The target is sorbitol-6-phosphate 2-dehydrogenase from Enterobacteriaceae, possibly only one domain of it: MMQTWLNLAGKIIIVTGGTSGIGYAIVEELLAQGANVQVVDIHAGEHNHDYQFWPTDISCAQQVNNTVAQIIQHFGRIDGLVNNAGVNFPRLW

The starting design is a 67-residue minibinder: MSKVRLRLVDPEGNPGLDIVIERDPKRPRIEPDGDLRTWYVEFEDGSSLSIALRVDPDVQQFIEVEN

Structure prediction before any mutation:
């Protein structure tokens, strides 16, 4: 049962590099807290995940910035950002 | 091997977000600012991680390193 007392339920959180390693572990924890997780990575992870996937060349800062802007336009807000891919980009919020 | 633990806890001490990273940290730090909670962690292998979350301003933020 997810916990809602941290007020993460339904929050829009972007994770770069979220399909493997530490990024994926963070995605799993955020999903357990009820967050709406938007994963930005070059390759999709396993089929059975409850996150949205945005295929992006995460070695290219311009592509990452473009994808993040698309996510913000789609939802109208962003509540969190996990930069696991190590891409330098301006704060978007 | 060191572990870095990133935690959020409500004002009553109940645990929430709890992330454990089994990687040697170099310069971990946090920046609590109103409703924004940010961690910055560089690792000895040259990788880095930053996390910024907009949460309730009463939420407590922790970063712990265990050797």

The site combines an exposed strand with neighboring helices. Binder strand 5 pairs with that strand, with S50, A52 and R54 forming backbone hydrogen bonds to target N83, L81 and D79. Binder strand 2 lies against target I22, I26 and E29, while binder L8 and D10 meet target L6 and W5. Below, residues belong to the binder unless marked as the target's.

All structures and binding outcomes here are predictions, and none has been checked by experiment. Each trial starts from the best design so far, called the parent sequence, and is compared with it.

Trial 1 makes D18E, S50T and A52S, and predicted affinity increases greatly. T50 and S52 preserve the pairing with target N83 and L81, and S52 still rests on target W93. Position 18 loses its backbone hydrogen bond to target E29. Beyond strand 5, V55 now meets target L8 and D56 bonds backbone to backbone with target L6, anchoring this loop. Threonine's preference for strands may help, but no substitution is isolated. All three are carried forward.

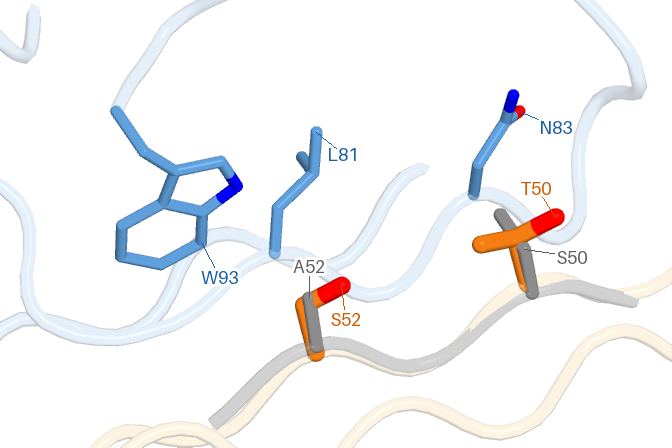
A52S and S50T are shown with target L81, N83 and W93, with old side chains gray, new ones orange and target residues blue. In every panel, a dashed line is a polar contact in that particular model; the description keeps to bonds found in a majority of the models.

Trial 2 combines E18D and V59M, and computed binding goes down. D18 recovers its bond to target E29. Whereas V59 lies against target W5 and L6, the longer methionine meets target N7 instead, and both loop anchors, V55 and D56, let go. A compact side chain may fit better at 59, although the reversion could also contribute.

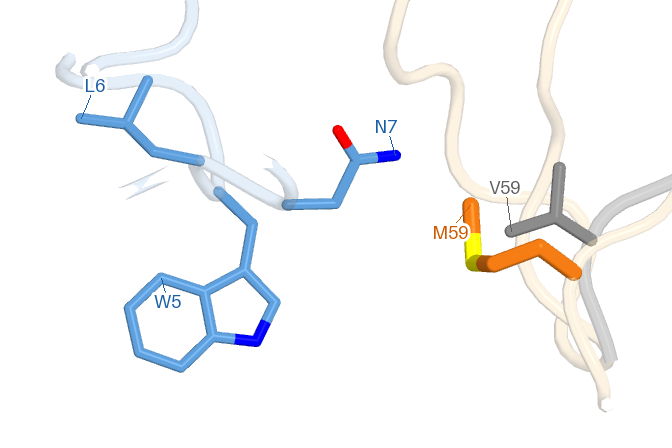
V59M is shown with target W5, L6 and N7.

Trial 3 introduces V9A, T50I and D56S, a set predicted to be roughly neutral. Position 9 only grazes target W5 either way. I50, beta-branched like threonine, maintains the pairing with target N83. S56 keeps the bond to target L6 and adds one to the backbone of target W5, without a net gain for the set. The parent sequence stays.

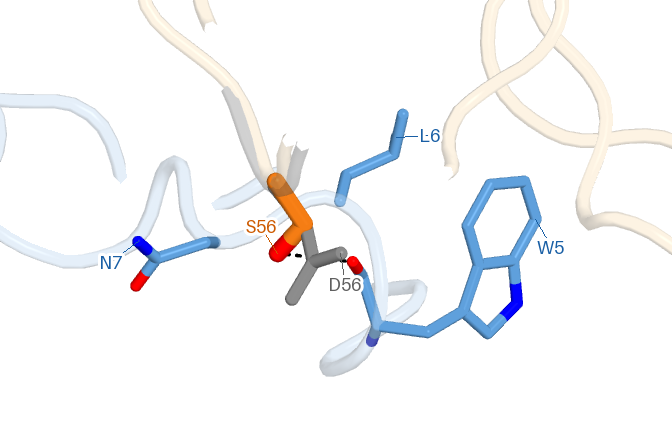
D56S is shown with target W5, L6 and N7.

Trial 4, with I19L and T50Q, is inferior by the score. L19 retains target I26 and also reaches target E29, and Q50 still pairs with target N83, but both loop anchors are lost. Each substitution removes a beta-branched residue from a strand, which may make the sheet less well organized.

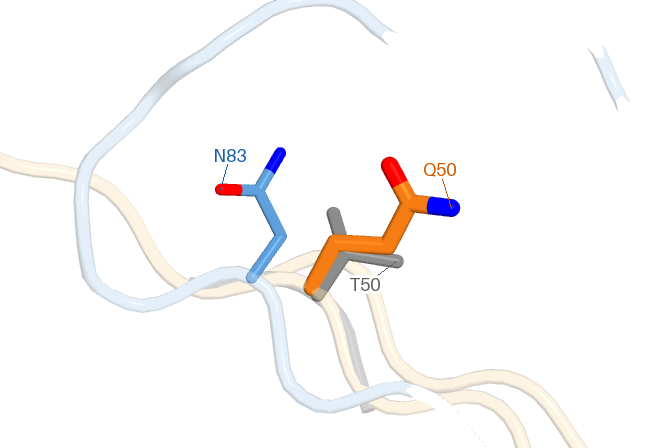
T50Q is shown beside target N83.

Trial 5 makes G16E and L53F, and predicted affinity decreases sharply. L53 sits against target I13 and L30, whereas phenylalanine keeps the former and trades the latter for target G80. E16 bonds through its backbone to target N7, where glycine only skimmed the surface. The binder shifts, separating L8, D10 and L17 from target L6, W5 and E29. Added bulk at either position could be responsible.

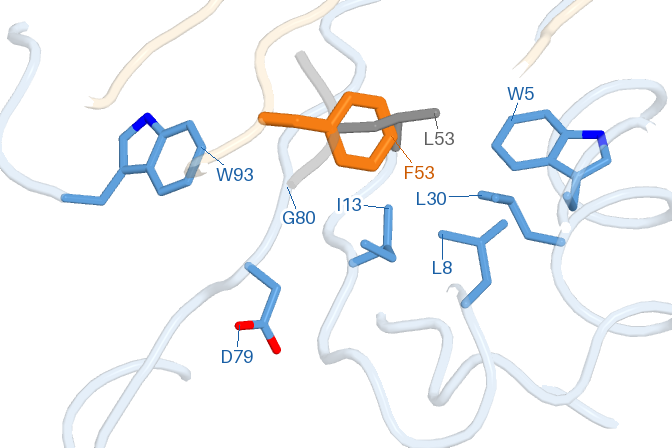
L53F is shown among target residues including I13, L30 and G80.

Trial 6 pairs E12D with E22P and is much less likely to bind, by the model. Neither original residue has a lasting target contact, and P22 only brushes target I22. I51 gains target I26, but D56 loses its anchor. Proline lacks a backbone amide hydrogen, so it may disturb strand 2 and affect the interface indirectly.

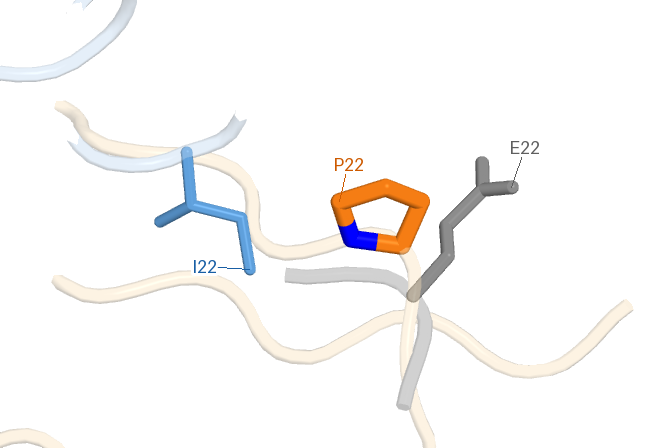
E22P is shown near target I22.

Trial 7 makes T50H, I51V and S52A, and computed binding goes far down. The backbone bonds to target N83 and L81 persist, as does the packing against target V82 and W93, so the contacts do not explain the drop. Lost branching at 50 or poorer filling by the smaller V51 are possibilities.

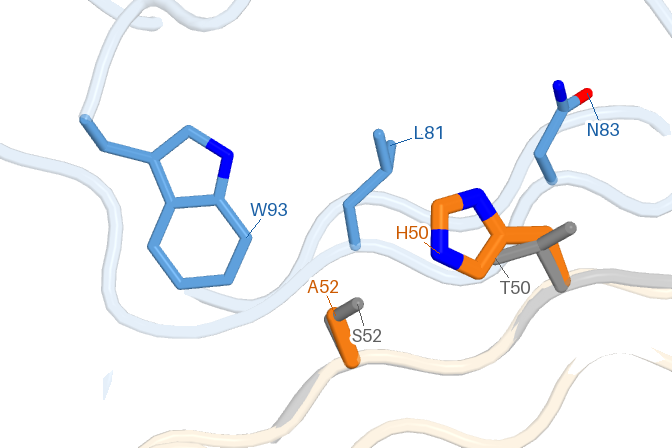
S52A and T50H are shown with target L81, N83 and W93.

Trial 8 introduces S52I and L53R, together predicted to be strongly deleterious. The binder can no longer be placed reliably on the target. In the parent sequence, S52 lies against target W93, and L53 against target I13 and L30. Arginine would bring a charge to this hydrophobic patch, a plausible cause, though isoleucine may also crowd the tryptophan.

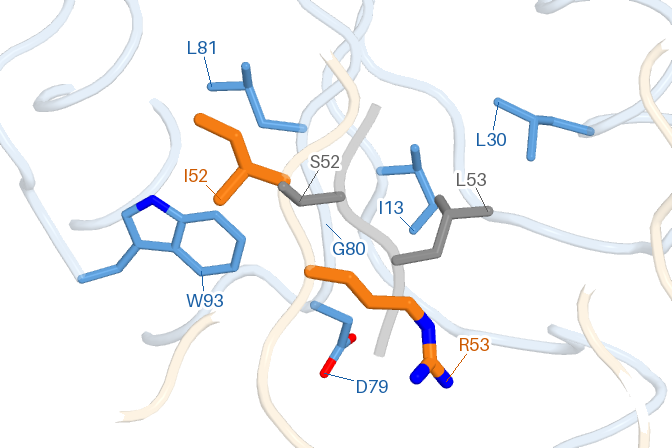
S52I and L53R are shown with target residues including I13, L30, L81 and W93.

Trial 9 combines L17K, L49Q and R54Y and is far inferior by the score. Again, no dependable bound arrangement emerges. Before the change, L17 contacts target E29, L49 contacts target I26 and N84, and R54 lies along target D79 and W93. Making both leucines polar and removing a positive charge beside an aspartate could each be costly.

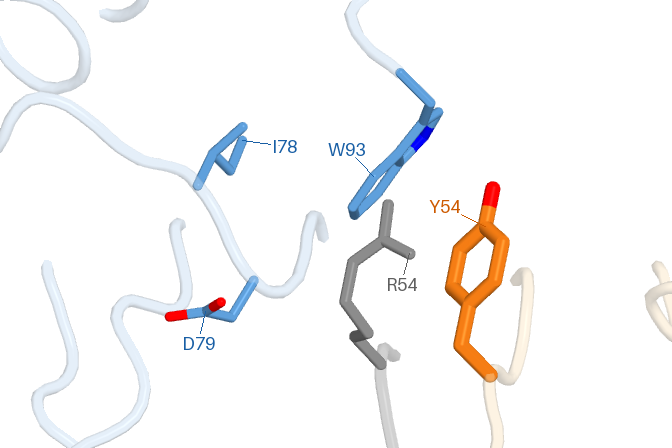
R54Y is shown with target I78, D79 and W93, with the variant overlaid on the pose of the parent sequence.

Trial 10 makes N14E and Q60R, and predicted affinity decreases. Position 14 gives up a faint contact with target W5, while position 60 has no stable partner before or after. The bond from D56 to target L6 disappears, although the local contacts do not reveal why.

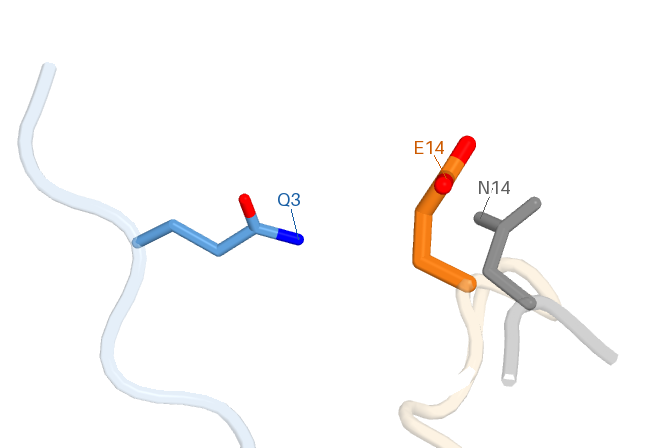
N14E is shown with target Q3.

Trial 11 brings in L8W and S48Y, and the design is far less likely to bind, by the model. W8 meets target L6 as leucine does. Y48 turns a marginal contact into packing and a hydrogen bond with the backbone of target G86. Yet both loop anchors detach, suggesting that the larger rings are accommodated at the expense of fit elsewhere.

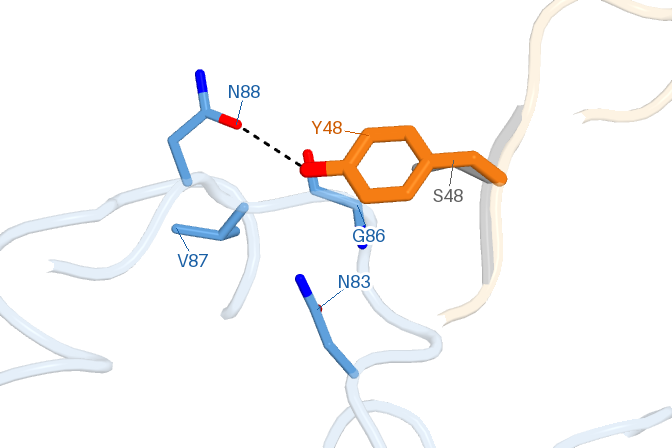
S48Y is shown with target N83, G86, V87 and N88.

Trial 12 makes D10N, E22P and R23K, and computed binding goes down. N10 stays against target W5, P22 remains off the interface, and K23 engages target I22 more closely than arginine does. Both loop anchors are lost. As in trial 6, proline within strand 2 is a suspect, but it is not tested alone.

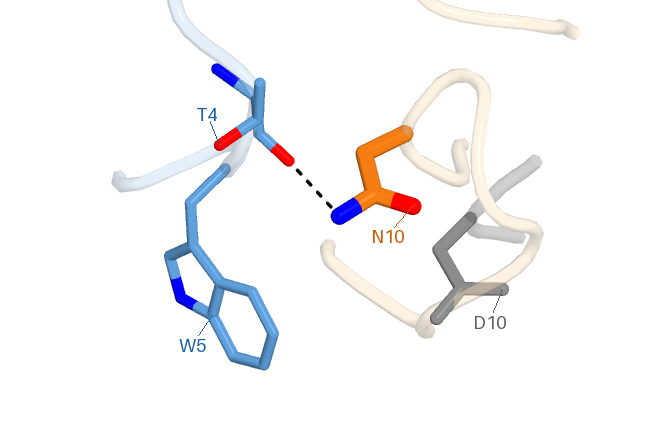
D10N is shown with target T4 and W5.

Trial 13 pairs I21V with P32A and is superior by the score. Valine keeps the contact with target I22 using a smaller side chain that is still beta-branched. Position 32 has no lasting target contact in either form, so the contacts leave the gain unexplained. Removing proline may let strand 3 form more regularly. Both substitutions enter the parent sequence.

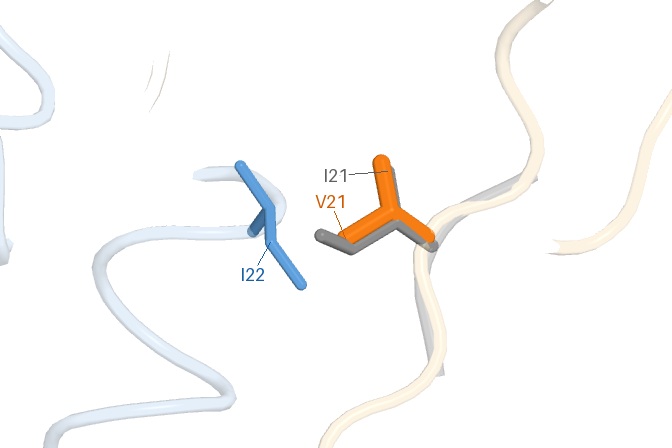
I21V is shown beside target I22.

Trial 14 combines D10N, N14E and I30A, and predicted affinity decreases greatly. N10 retains target W5, the backbone of E14 now bonds to that residue, and G16 bonds to target Q33. Meanwhile, both loop anchors release. Position 30 has no regular target partner, so alanine there may act by weakening the binder's own packing.

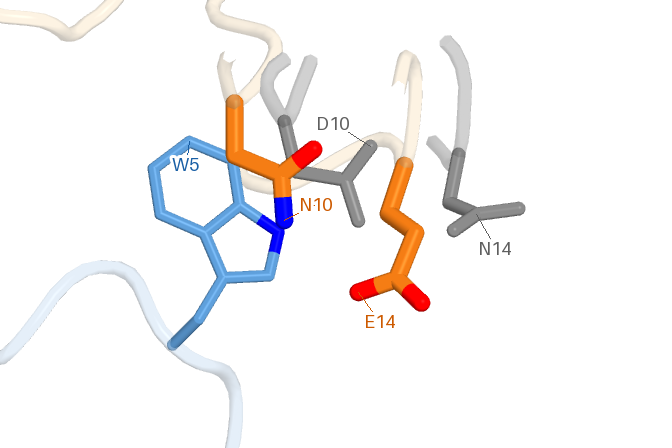
D10N and N14E are shown with target W5.

Trial 15 introduces G16H, L49Y and V59F, a combination predicted to be highly deleterious. H16 engages target W5 and N7, and Y49 adds target I22 to the contacts of leucine. F59, like methionine earlier, leaves target W5 and L6 for target N7, while L8 and D10 also lose their hold on that helix. Larger residues appear to make new contacts by displacing more useful ones.

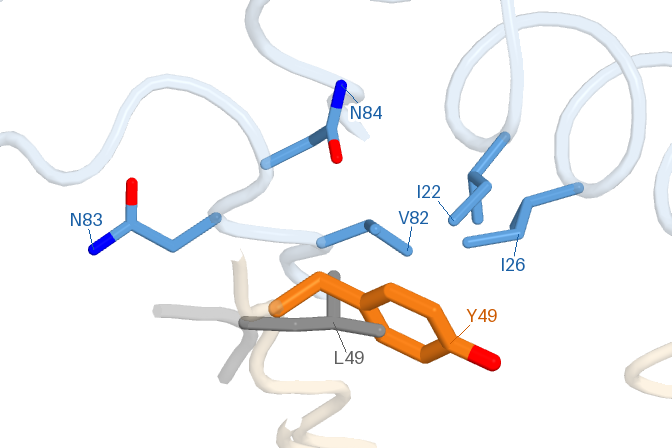
L49Y is shown with target I22, I26, V82, N83 and N84.

Trial 16 makes S2K and I30A and is less likely to bind, by the model. Neither position holds a target contact before or after. G16 gains a backbone bond to target Q33, as in trial 14. That both I30A variants fall behind suggests a structural role for isoleucine in strand 3, though neither isolates it. The parent sequence is retained.

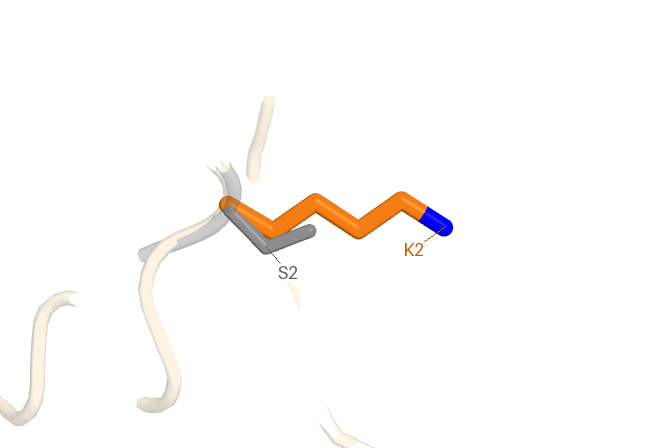
S2K is shown with no target residue near enough to draw.

The best design overall carries D18E, I21V, P32A, S50T and A52S, and its predicted affinity is far above that of the start: MSKVRLRLVDPEGNPGLEIVVERDPKRPRIEADGDLRTWYVEFEDGSSLTISLRVDPDVQQFIEVEN

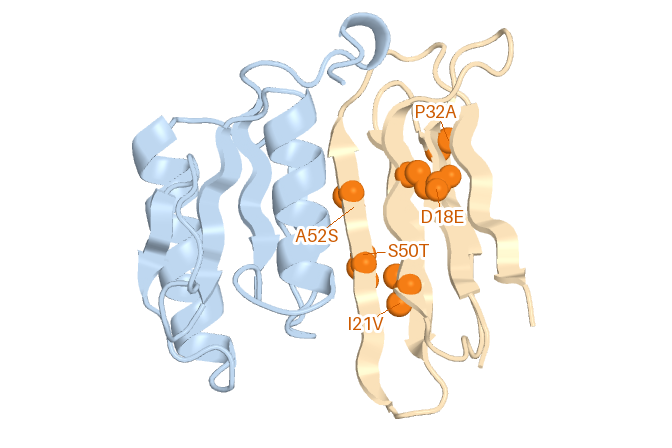
The final complex is shown with the target pale blue, the binder pale orange and the side chains that differ from the start as orange spheres.

For this target, the predictions favor a binder strand whose positions 50, 52 and 54 pair with target N83, L81 and D79. They favor a beta-branched residue at 50, a small serine at 52 beside target W93, and retention of arginine at 54. Aliphatic side chains of moderate size cover the adjoining hydrophobic surface: V21 on target I22, I19 and L49 on target I26, I51 on target V82, and L53 on target I13 and L30.

The favored designs also hold the target's N-terminal segment through L8, D10, V55, the backbone of position 56 and a compact V59. Many poorer variants lose the bond from 56 to target L6, although keeping it does not guarantee a good outcome. Because substitutions always come in groups here, the cautions are inferences: the predictions favor avoiding extra bulk at 8, 16 and 59, polar or aromatic replacements at 49 and 53, proline at 22, and truncation of I30.